Scientist: Which surface does this minibinder cover? The target is a zinc- or iron-chelating domain-containing protein from Bacteroidota.

Target sequence: MTVAGKEELKLFKGMLQRADKNKVLKRLPELHEEAFEKIDCLQCAACCKNYSPRFKTPDVKRISKHLGMKESLFIETYLNVDEDGDFVVKKSPCPFLGSDNACSIYDVRPSDCARFPYTDEDVIIKRQPLTLKNASFCPITFFVLDKLSKQLK

Starting binder: SKEEIKEKMIEKIVELFKEVEKVDKEAVEKAESEEGAEEERKEFESMFNYLKSWYQLMELLGGDFSLEGLNNLENDLKSFLEKLKKFLN

Predicted structure:
């Protein structure tokens, strides 16, 4: 279920370890925009199947209001507490992944869903294991890392 | 040569994606018309869109994937095509 080869992931790992942080951060906005313009991320839904976002207190409040539910009922119905103490969805794939492969709560989705894959943020270099895991299944992340590795030679 | 192998793999992937796209459309239409096949329809659309995103990435990068990456994409397309064909039978 993952396309990225071990060869590419190893190259990305080495690049991230040795890269000048400031040079990476300068290139991310343009690469991020290019990737999202050229790859249909909303149709992909890989993040809804392979990534478990946190539902923080502001997310719970916003989403439960949108659904017309009490916060406590929303938590009881849709969320578990993971081993780190964070709220996450009870089941994978995400219960809000609609029948049209789109998020039924897109406009109020958790902050982590809106930020995923973090390709315009310093998360790319600060959380390298996460970045490499994302590159294995997310074409956006793969594109950005591939371009960085070629540009920062 | 490695580059000749990659070029032949890319040609196979292009042809295979065209077939997958055609057969997926048929399988999704069948699943939409059948009572109790909603889970199959969701699975087919989701798997197709996932593979399409990687196919688009391959095109965007001019086929500049590793041999392992190209092989993974080809095998995933083949596996999905077999699943679609089983549903249609």
């Amino acid at each position: 279920m993952t396309v990225a080869g071990k060869e590419e992931l190893k190259l990305f790992k080495g690049m991230l370890q040795r890269a000048d942080k400031n040079k990476v951060l300068k290139r991310l906005p343009e690469l991020h925009e290019e990737a999202f313009e050229k790859i249909d991320c909303l149709q992909c839904a890989a993040c809804c199947k392979n990534y478990s976002p946190r539902f923080k207190t502001p997310d719970v409040k916003r989403i439960s209001k949108h659904l017309g539910m009490k916060e406590s009922l929303f938590i009881e119905t849709y969320l578990n507490v993971d081993e780190d103490g964070d709220f996450v969805v009870k089941k994978s794939p995400c219960p809000f992944l609609g029948s049209d492969n789109a998020c039924s709560i897109y406009d109020v989705r958790p902050s982590d869903c809106a930020r995923f894959p973090y390709t315009d943020e310093d998360v790319i270099i600060k959380r390298q294991p996460l970045t490499l895991k994302n590159a294995s299944f997310c074409p956006i992340t793969f594109f950005v890392l591939d371009k960085l590795s070629k540009q920062l030679k | 040569s490695k580059e000749e192998i990659k070029e032949k793999m890319i040609e196979k992937i292009v042809e295979l994606f065209k077939e997958v796209e055609k057969v997926d459309k048929e399988a999704v239409e069948k699943a939409e018309s059948e009572e109790g096949a909603e889970e199959e329809r969701k699975e087919f659309e989701s798997m197709f869109n996932y593979l399409k995103s990687w196919y688009q990435l391959m095109e965007l990068l001019g086929g500049d994937f590793s041999l392992e990456g190209l092989n993974n994409l080809e095998n995933d397309l083949k596996s999905f095509l077999e699943k679609l064909k089983k549903f249609l039978n």

Colleague: It covers a hydrophobic patch around the target's V3, P139, F142 and F143, edged by E8, K49 and K150, using its second and third helices and the connecting loop. Every structure and binding effect here is computed, not measured.

Scientist: Consider R to N at position 41, S to G at 53, L to F at 57 and L to Y at 73. The originals respectively touch target S99 (faintly), C44, the P139/F142/F143 cluster and V3. Does this raise, lower or preserve predicted binding?

Colleague: Lowers it sharply, leaving no reliable pose, so the start remains our baseline. Phenylalanine may crowd the cluster and glycine may weaken the helix, but neither is isolated here.

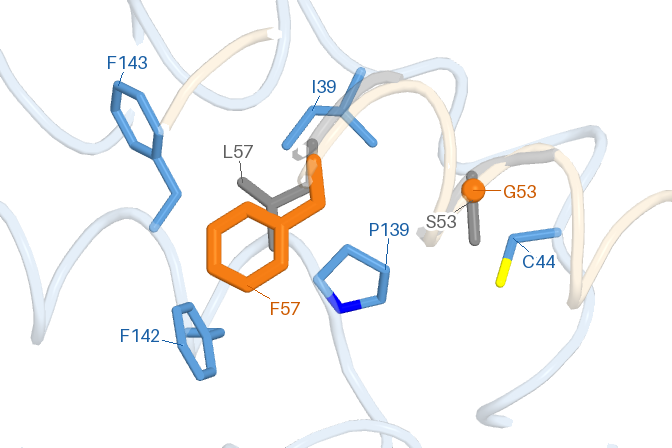
L to F at 57 and S to G at 53, overlaid on the earlier pose near target C44, P139 and F143, with old side chains gray, new ones orange and target residues blue. The close-ups each come from a single predicted structure, whose polar contacts are dashed; a bond that most other predictions lack is treated as absent in the text.

Scientist: Rate L to A at position 57, against that same cluster, with L to F at 73, against target V3.

Colleague: Beneficial, most likely, and this becomes the baseline. A57 only grazes target I39 and P139, F73 keeps V3, and binder F65 now reaches V3 too. A smaller residue at 57 may let the helix settle better.

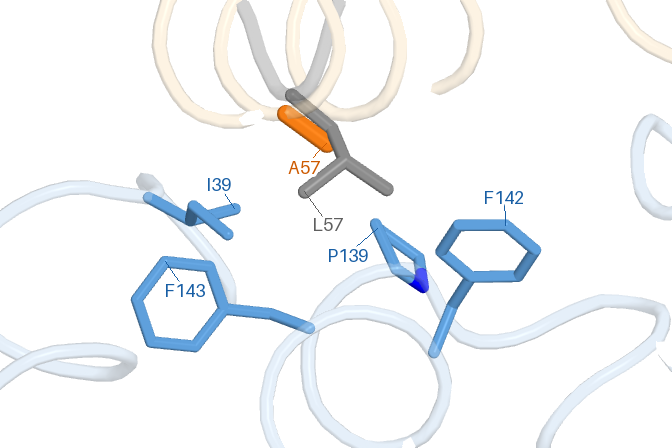
L to A at 57, with target I39, P139, F142 and F143.

Scientist: Categorise A to F at position 57, where alanine skims target I39 and P139: affinity-enhancing, reducing or neutral?

Colleague: Strongly affinity-reducing in the prediction, with no dependable placement. A57 stays. This single mutation suggests there is too little room for a ring.

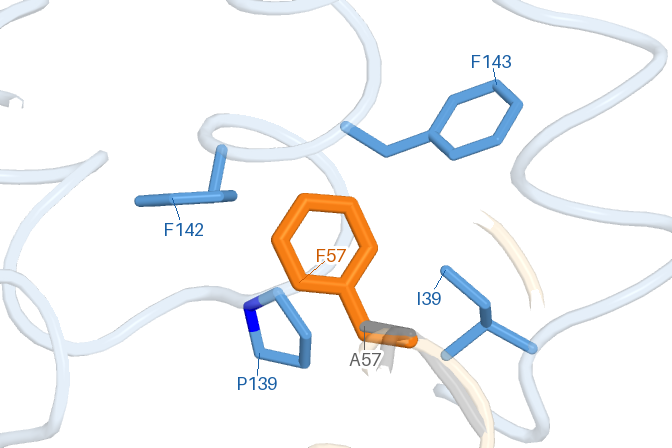
A to F at 57, overlaid on the earlier pose beside target I39, P139, F142 and F143.

Scientist: Take R to L at position 41, K to I at 42, Y to R at 50 and D to E at 64. R41 and K42 contact target S99, Y50 touches A46 and hydrogen-bonds to M1's backbone, and D64 forms a salt bridge with K150. Would the grip tighten or loosen?

Colleague: Loosen greatly, the model predicts, so the baseline holds. The pose is uncertain, though putting a charge where tyrosine's ring packs could be costly.

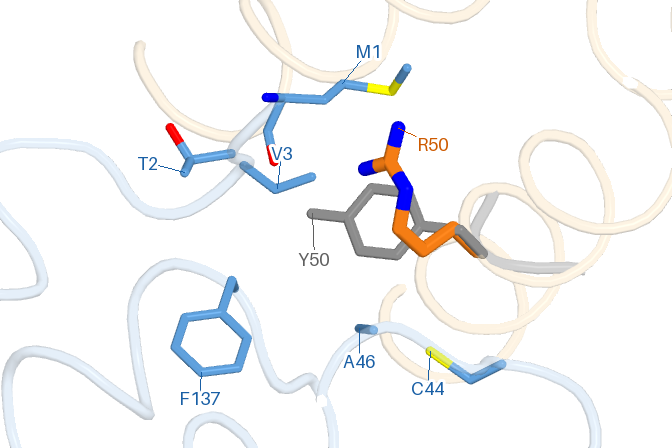
Y to R at 50, overlaid on the earlier pose near target M1 and A46.

Scientist: What is the expected outcome of S to D at position 46, M to V at 47, N to Q at 49 and Y to M at 50? S46, N49 and Y50 hydrogen-bond to target K49, Q43 and M1 respectively, and M47 touches M1.

Colleague: Much diminished binding is predicted, and the variant is dropped. No clear pose emerges; disturbing several hydrogen bonds together may be responsible.

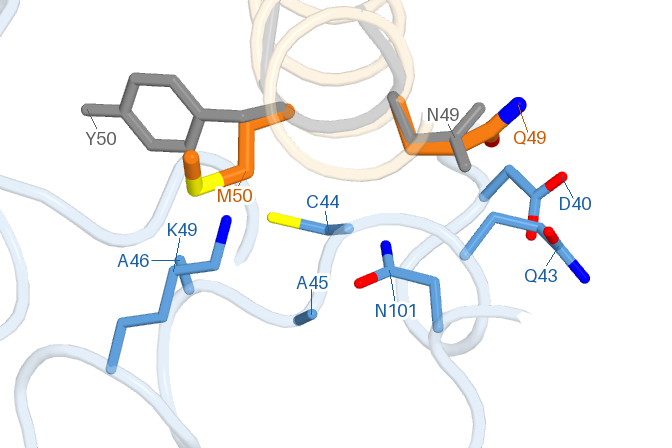
Y to M at 50 and N to Q at 49, overlaid on the earlier pose near target Q43, A46 and K49.

Scientist: Consider L to A at position 60, which lies against target K38, I39 and F143. What happens to predicted binding?

Colleague: It rises, giving a new baseline. A60 keeps K38 and F143, while binder A57 now rests on target I39 and binder L61 reaches K147. Trimming the side chain plausibly lets its neighbours sit closer.

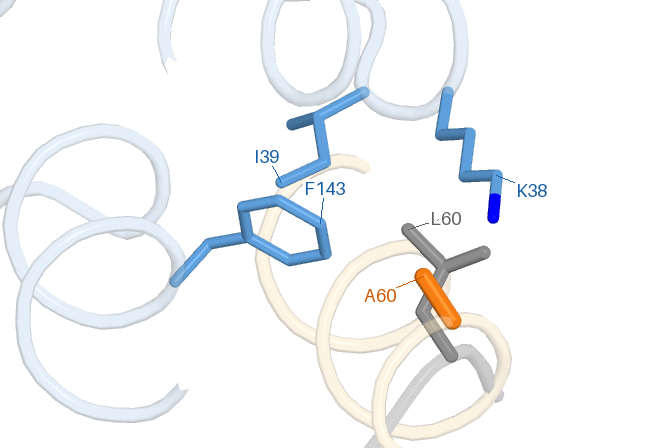
L to A at 60, with target K38, I39 and F143.

Scientist: Rate E to Q at position 39, which just brushes target S99.

Colleague: Neutral, most likely, so E39 stays. Glutamine makes no consistent contact, suggesting this peripheral charge matters little.

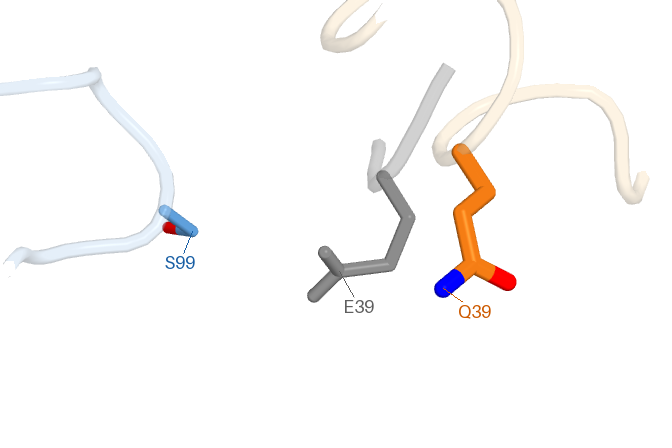
E to Q at 39, with target S99.

Scientist: Categorise S to Y at position 66 with E to Y at 68. S66 hydrogen-bonds to target E8 through both side chain and backbone, and E68 bonds to the backbone of target K6.

Colleague: Predicted to be strongly affinity-reducing, and not kept. Y66 lies against target E8, L11, D146 and K150, and Y68 against E7, but those hydrogen bonds vanish, as does binder Y50's to M1. The new contacts apparently cannot replace well-placed polar bonds.

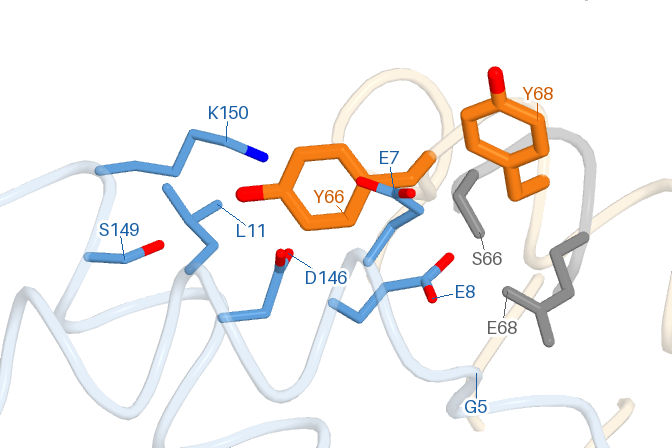
S to Y at 66 and E to Y at 68, with target E7, E8, L11, D146 and K150.

Scientist: Would K to S at position 42, M to L at 47, Y to Q at 50 and F to M at 65 tighten or loosen the grip? On the target, K42 meets S99, M47 grazes M1, Y50 holds M1 and A46, and F65 spans V3 and F142.

Colleague: Loosen it considerably, by prediction, so nothing carries forward. Without a trustworthy pose, lost aromatic packing is only a guess.

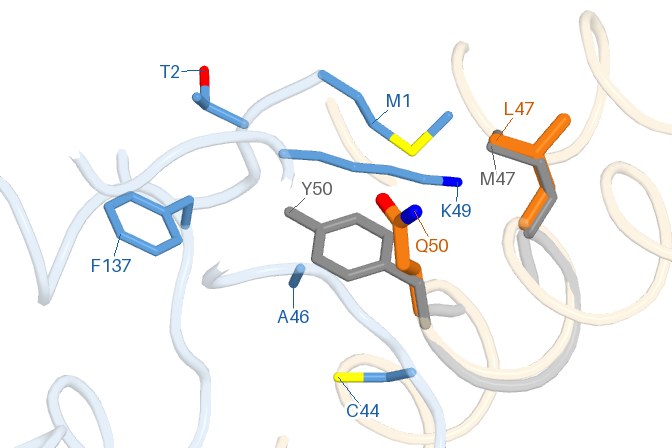
Y to Q at 50 and M to L at 47, overlaid on the earlier pose near target M1 and A46.

Scientist: What is expected from E to N at position 39, W to Y at 54, S to H at 66 and G to W at 69? E39 brushes target S99, W54 nestles among V3, F137, C138, P139 and F142, S66 bonds to E8, and G69 skims V3, G5 and E8.

Colleague: Predicted binding is far weaker, with no settled pose; the baseline stands. Shrinking the central tryptophan or crowding the target's E8 could each contribute.

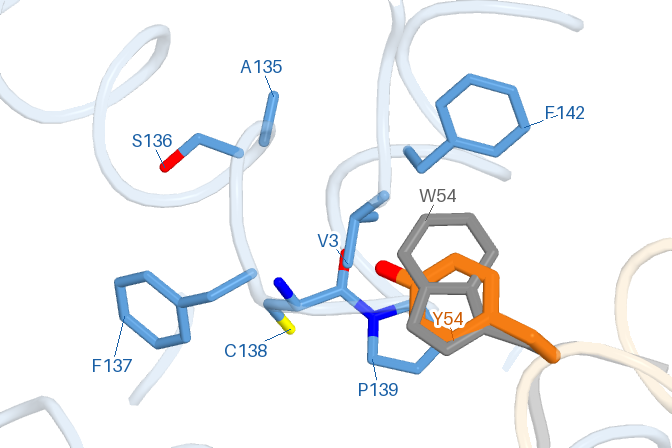
W to Y at 54, with target V3, F137, C138, P139 and F142.

Scientist: Consider L to A at position 51 and L to R at 61. L51 touches target M1, and L61 touches F142, F143, D146 and K147. Is predicted binding raised, lowered or preserved?

Colleague: Lowered greatly, so both leucines stay. The placement is unresolved, but arginine may suit the target's phenylalanines poorly, and alanine may give up M1.

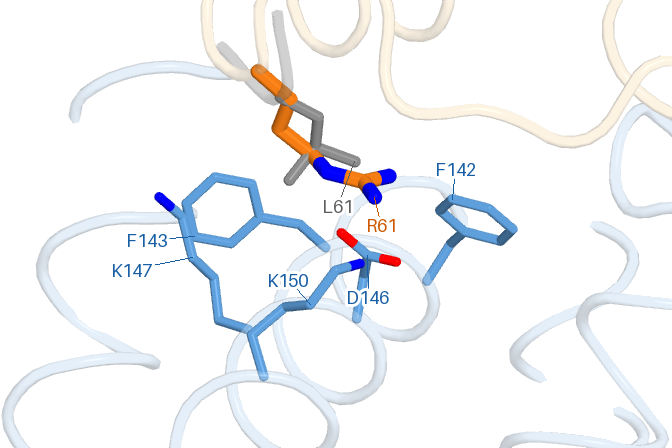
L to R at 61, overlaid on the earlier pose beside target F142, F143, D146 and K147.

Scientist: Rate E to L at position 39, L to I at 51, S to D at 53 and S to T at 66. E39 is near target S99, L51 meets M1, S53 grazes I39, D40 and P139, and S66 bonds to E8.

Colleague: Very harmful, most likely, and discarded. No convincing pose shows why, though aspartate could repel the target's D40.

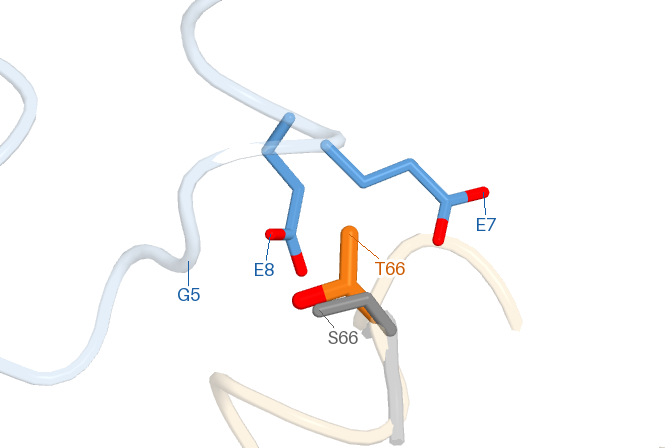
S to T at 66, overlaid on the earlier pose near target G5, E7 and E8.

Scientist: Categorise F to L at position 65, where the ring spans target V3 and F142.

Colleague: Affinity-reducing, as modelled, so the baseline is unchanged. Leucine keeps F142 but loses V3, presumably through its shorter reach.

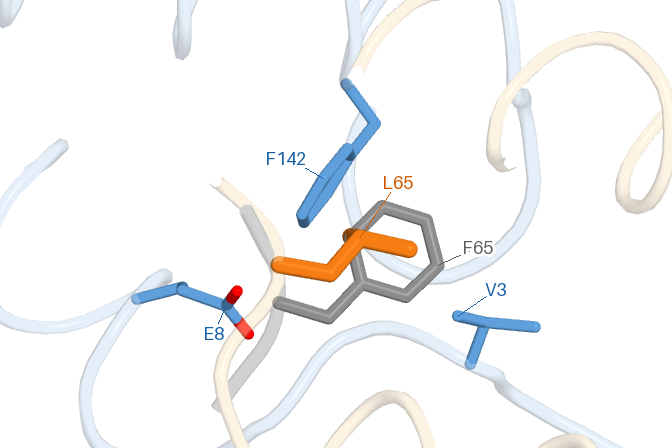
F to L at 65, with target V3, E8 and F142.

Scientist: Would K to Y at position 42 and M to F at 47 tighten or loosen the grip? K42 rests on target S99, and M47 grazes M1.

Colleague: Neither, the model suggests, and they are not adopted. The rings make much the same contacts, while binder Y50 loses its packing against M1. Extra bulk here seems to add little.

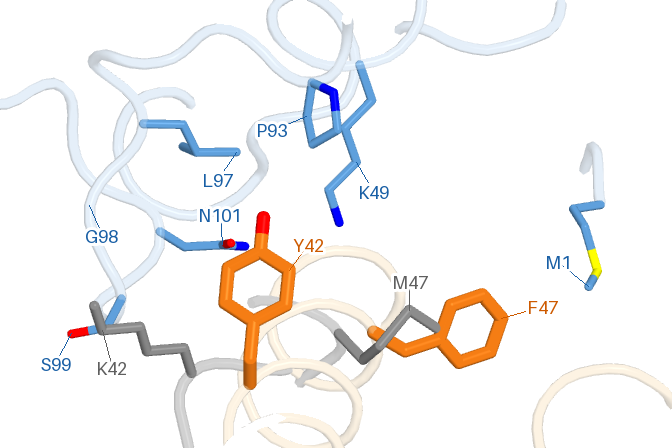
K to Y at 42 and M to F at 47, with target M1 and S99.

Scientist: What is the expected outcome of F to L at position 73, against target V3?

Colleague: Predicted binding is about unchanged; F73 stays. Leucine touches V3 as well, which suggests that the earlier paired gain comes mainly from alanine at 57.

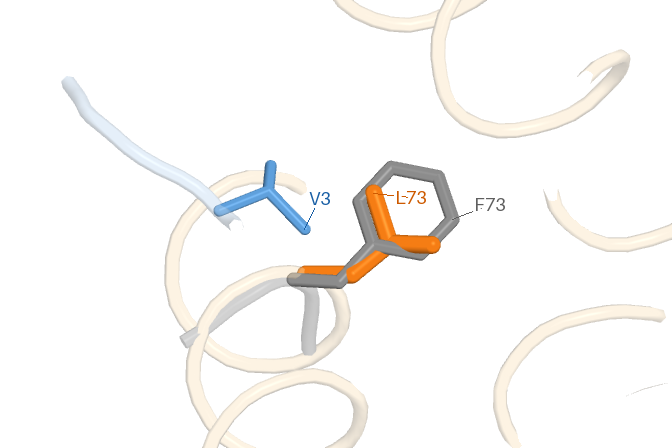
F to L at 73, with target V3.

Scientist: Consider E to V at position 45, F to L at 65, G to M at 69 and D to N at 76. E45 has no stable partner, F65 spans target V3 and F142, G69 skims V3, G5 and E8, and D76 touches M1. What happens to predicted binding?

Colleague: It rises, and all four mutations enter the baseline. M69 fits against target V3, A4, G5, E8 and F142, N76 adds a hydrogen bond to T2's backbone, V45 brushes N101, and L65 touches only F142. Since L65 alone is unfavourable, the others apparently compensate, perhaps through methionine covering V3, though no variant isolates that.

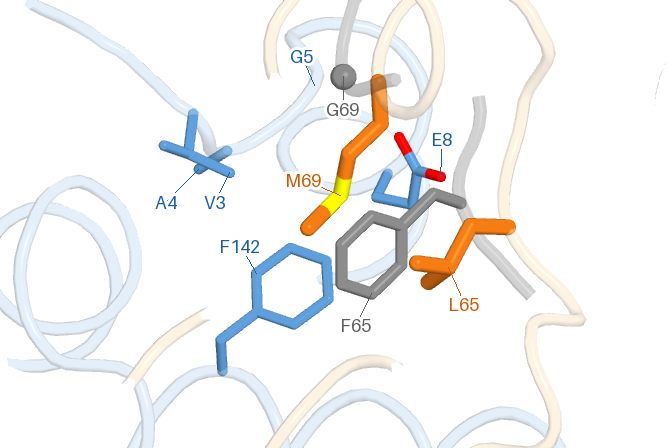
G to M at 69 and F to L at 65, with target V3, A4, G5, E8 and F142.

Scientist: Which design is best overall?

Colleague: That one, predicted to bind far better than the start. It carries V45, A57, A60, L65, M69, F73 and N76.

Final binder: SKEEIKEKMIEKIVELFKEVEKVDKEAVEKAESEEGAEEERKEFVSMFNYLKSWYQAMEALGGDLSLEMLNNFENNLKSFLEKLKKFLN

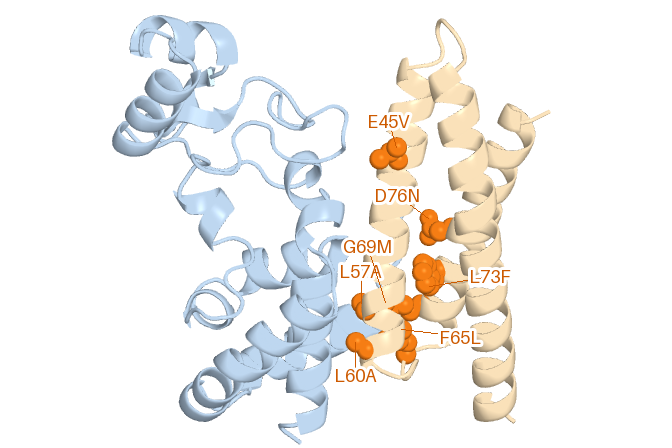
The final complex, with the target pale blue, the binder pale orange and side chains that differ from the start as orange spheres.

Scientist: What does this target want from a binder?

Colleague: The predictions favor a hydrophobic centre with carefully sized side chains. Binder W54 and L61 cover the patch around target F142, with small alanines at 57 and 60. Hydrophobic reach to target V3 and F142 comes from phenylalanine at 65 or, apparently, methionine at 69, while leucine and phenylalanine serve about equally at 73.

Around that centre, the favored designs keep polar links: binder S46 to target K49, Y50 to M1, D64 to K150, S66 to E8 and E68 to K6, with N76 to T2 in the best. Avoid a ring at 57, or shortening 65 without compensation. Tyrosines at 66 and 68, a charge at 61 and replacing Y50 or W54 also look risky, although that evidence comes only from combined mutations.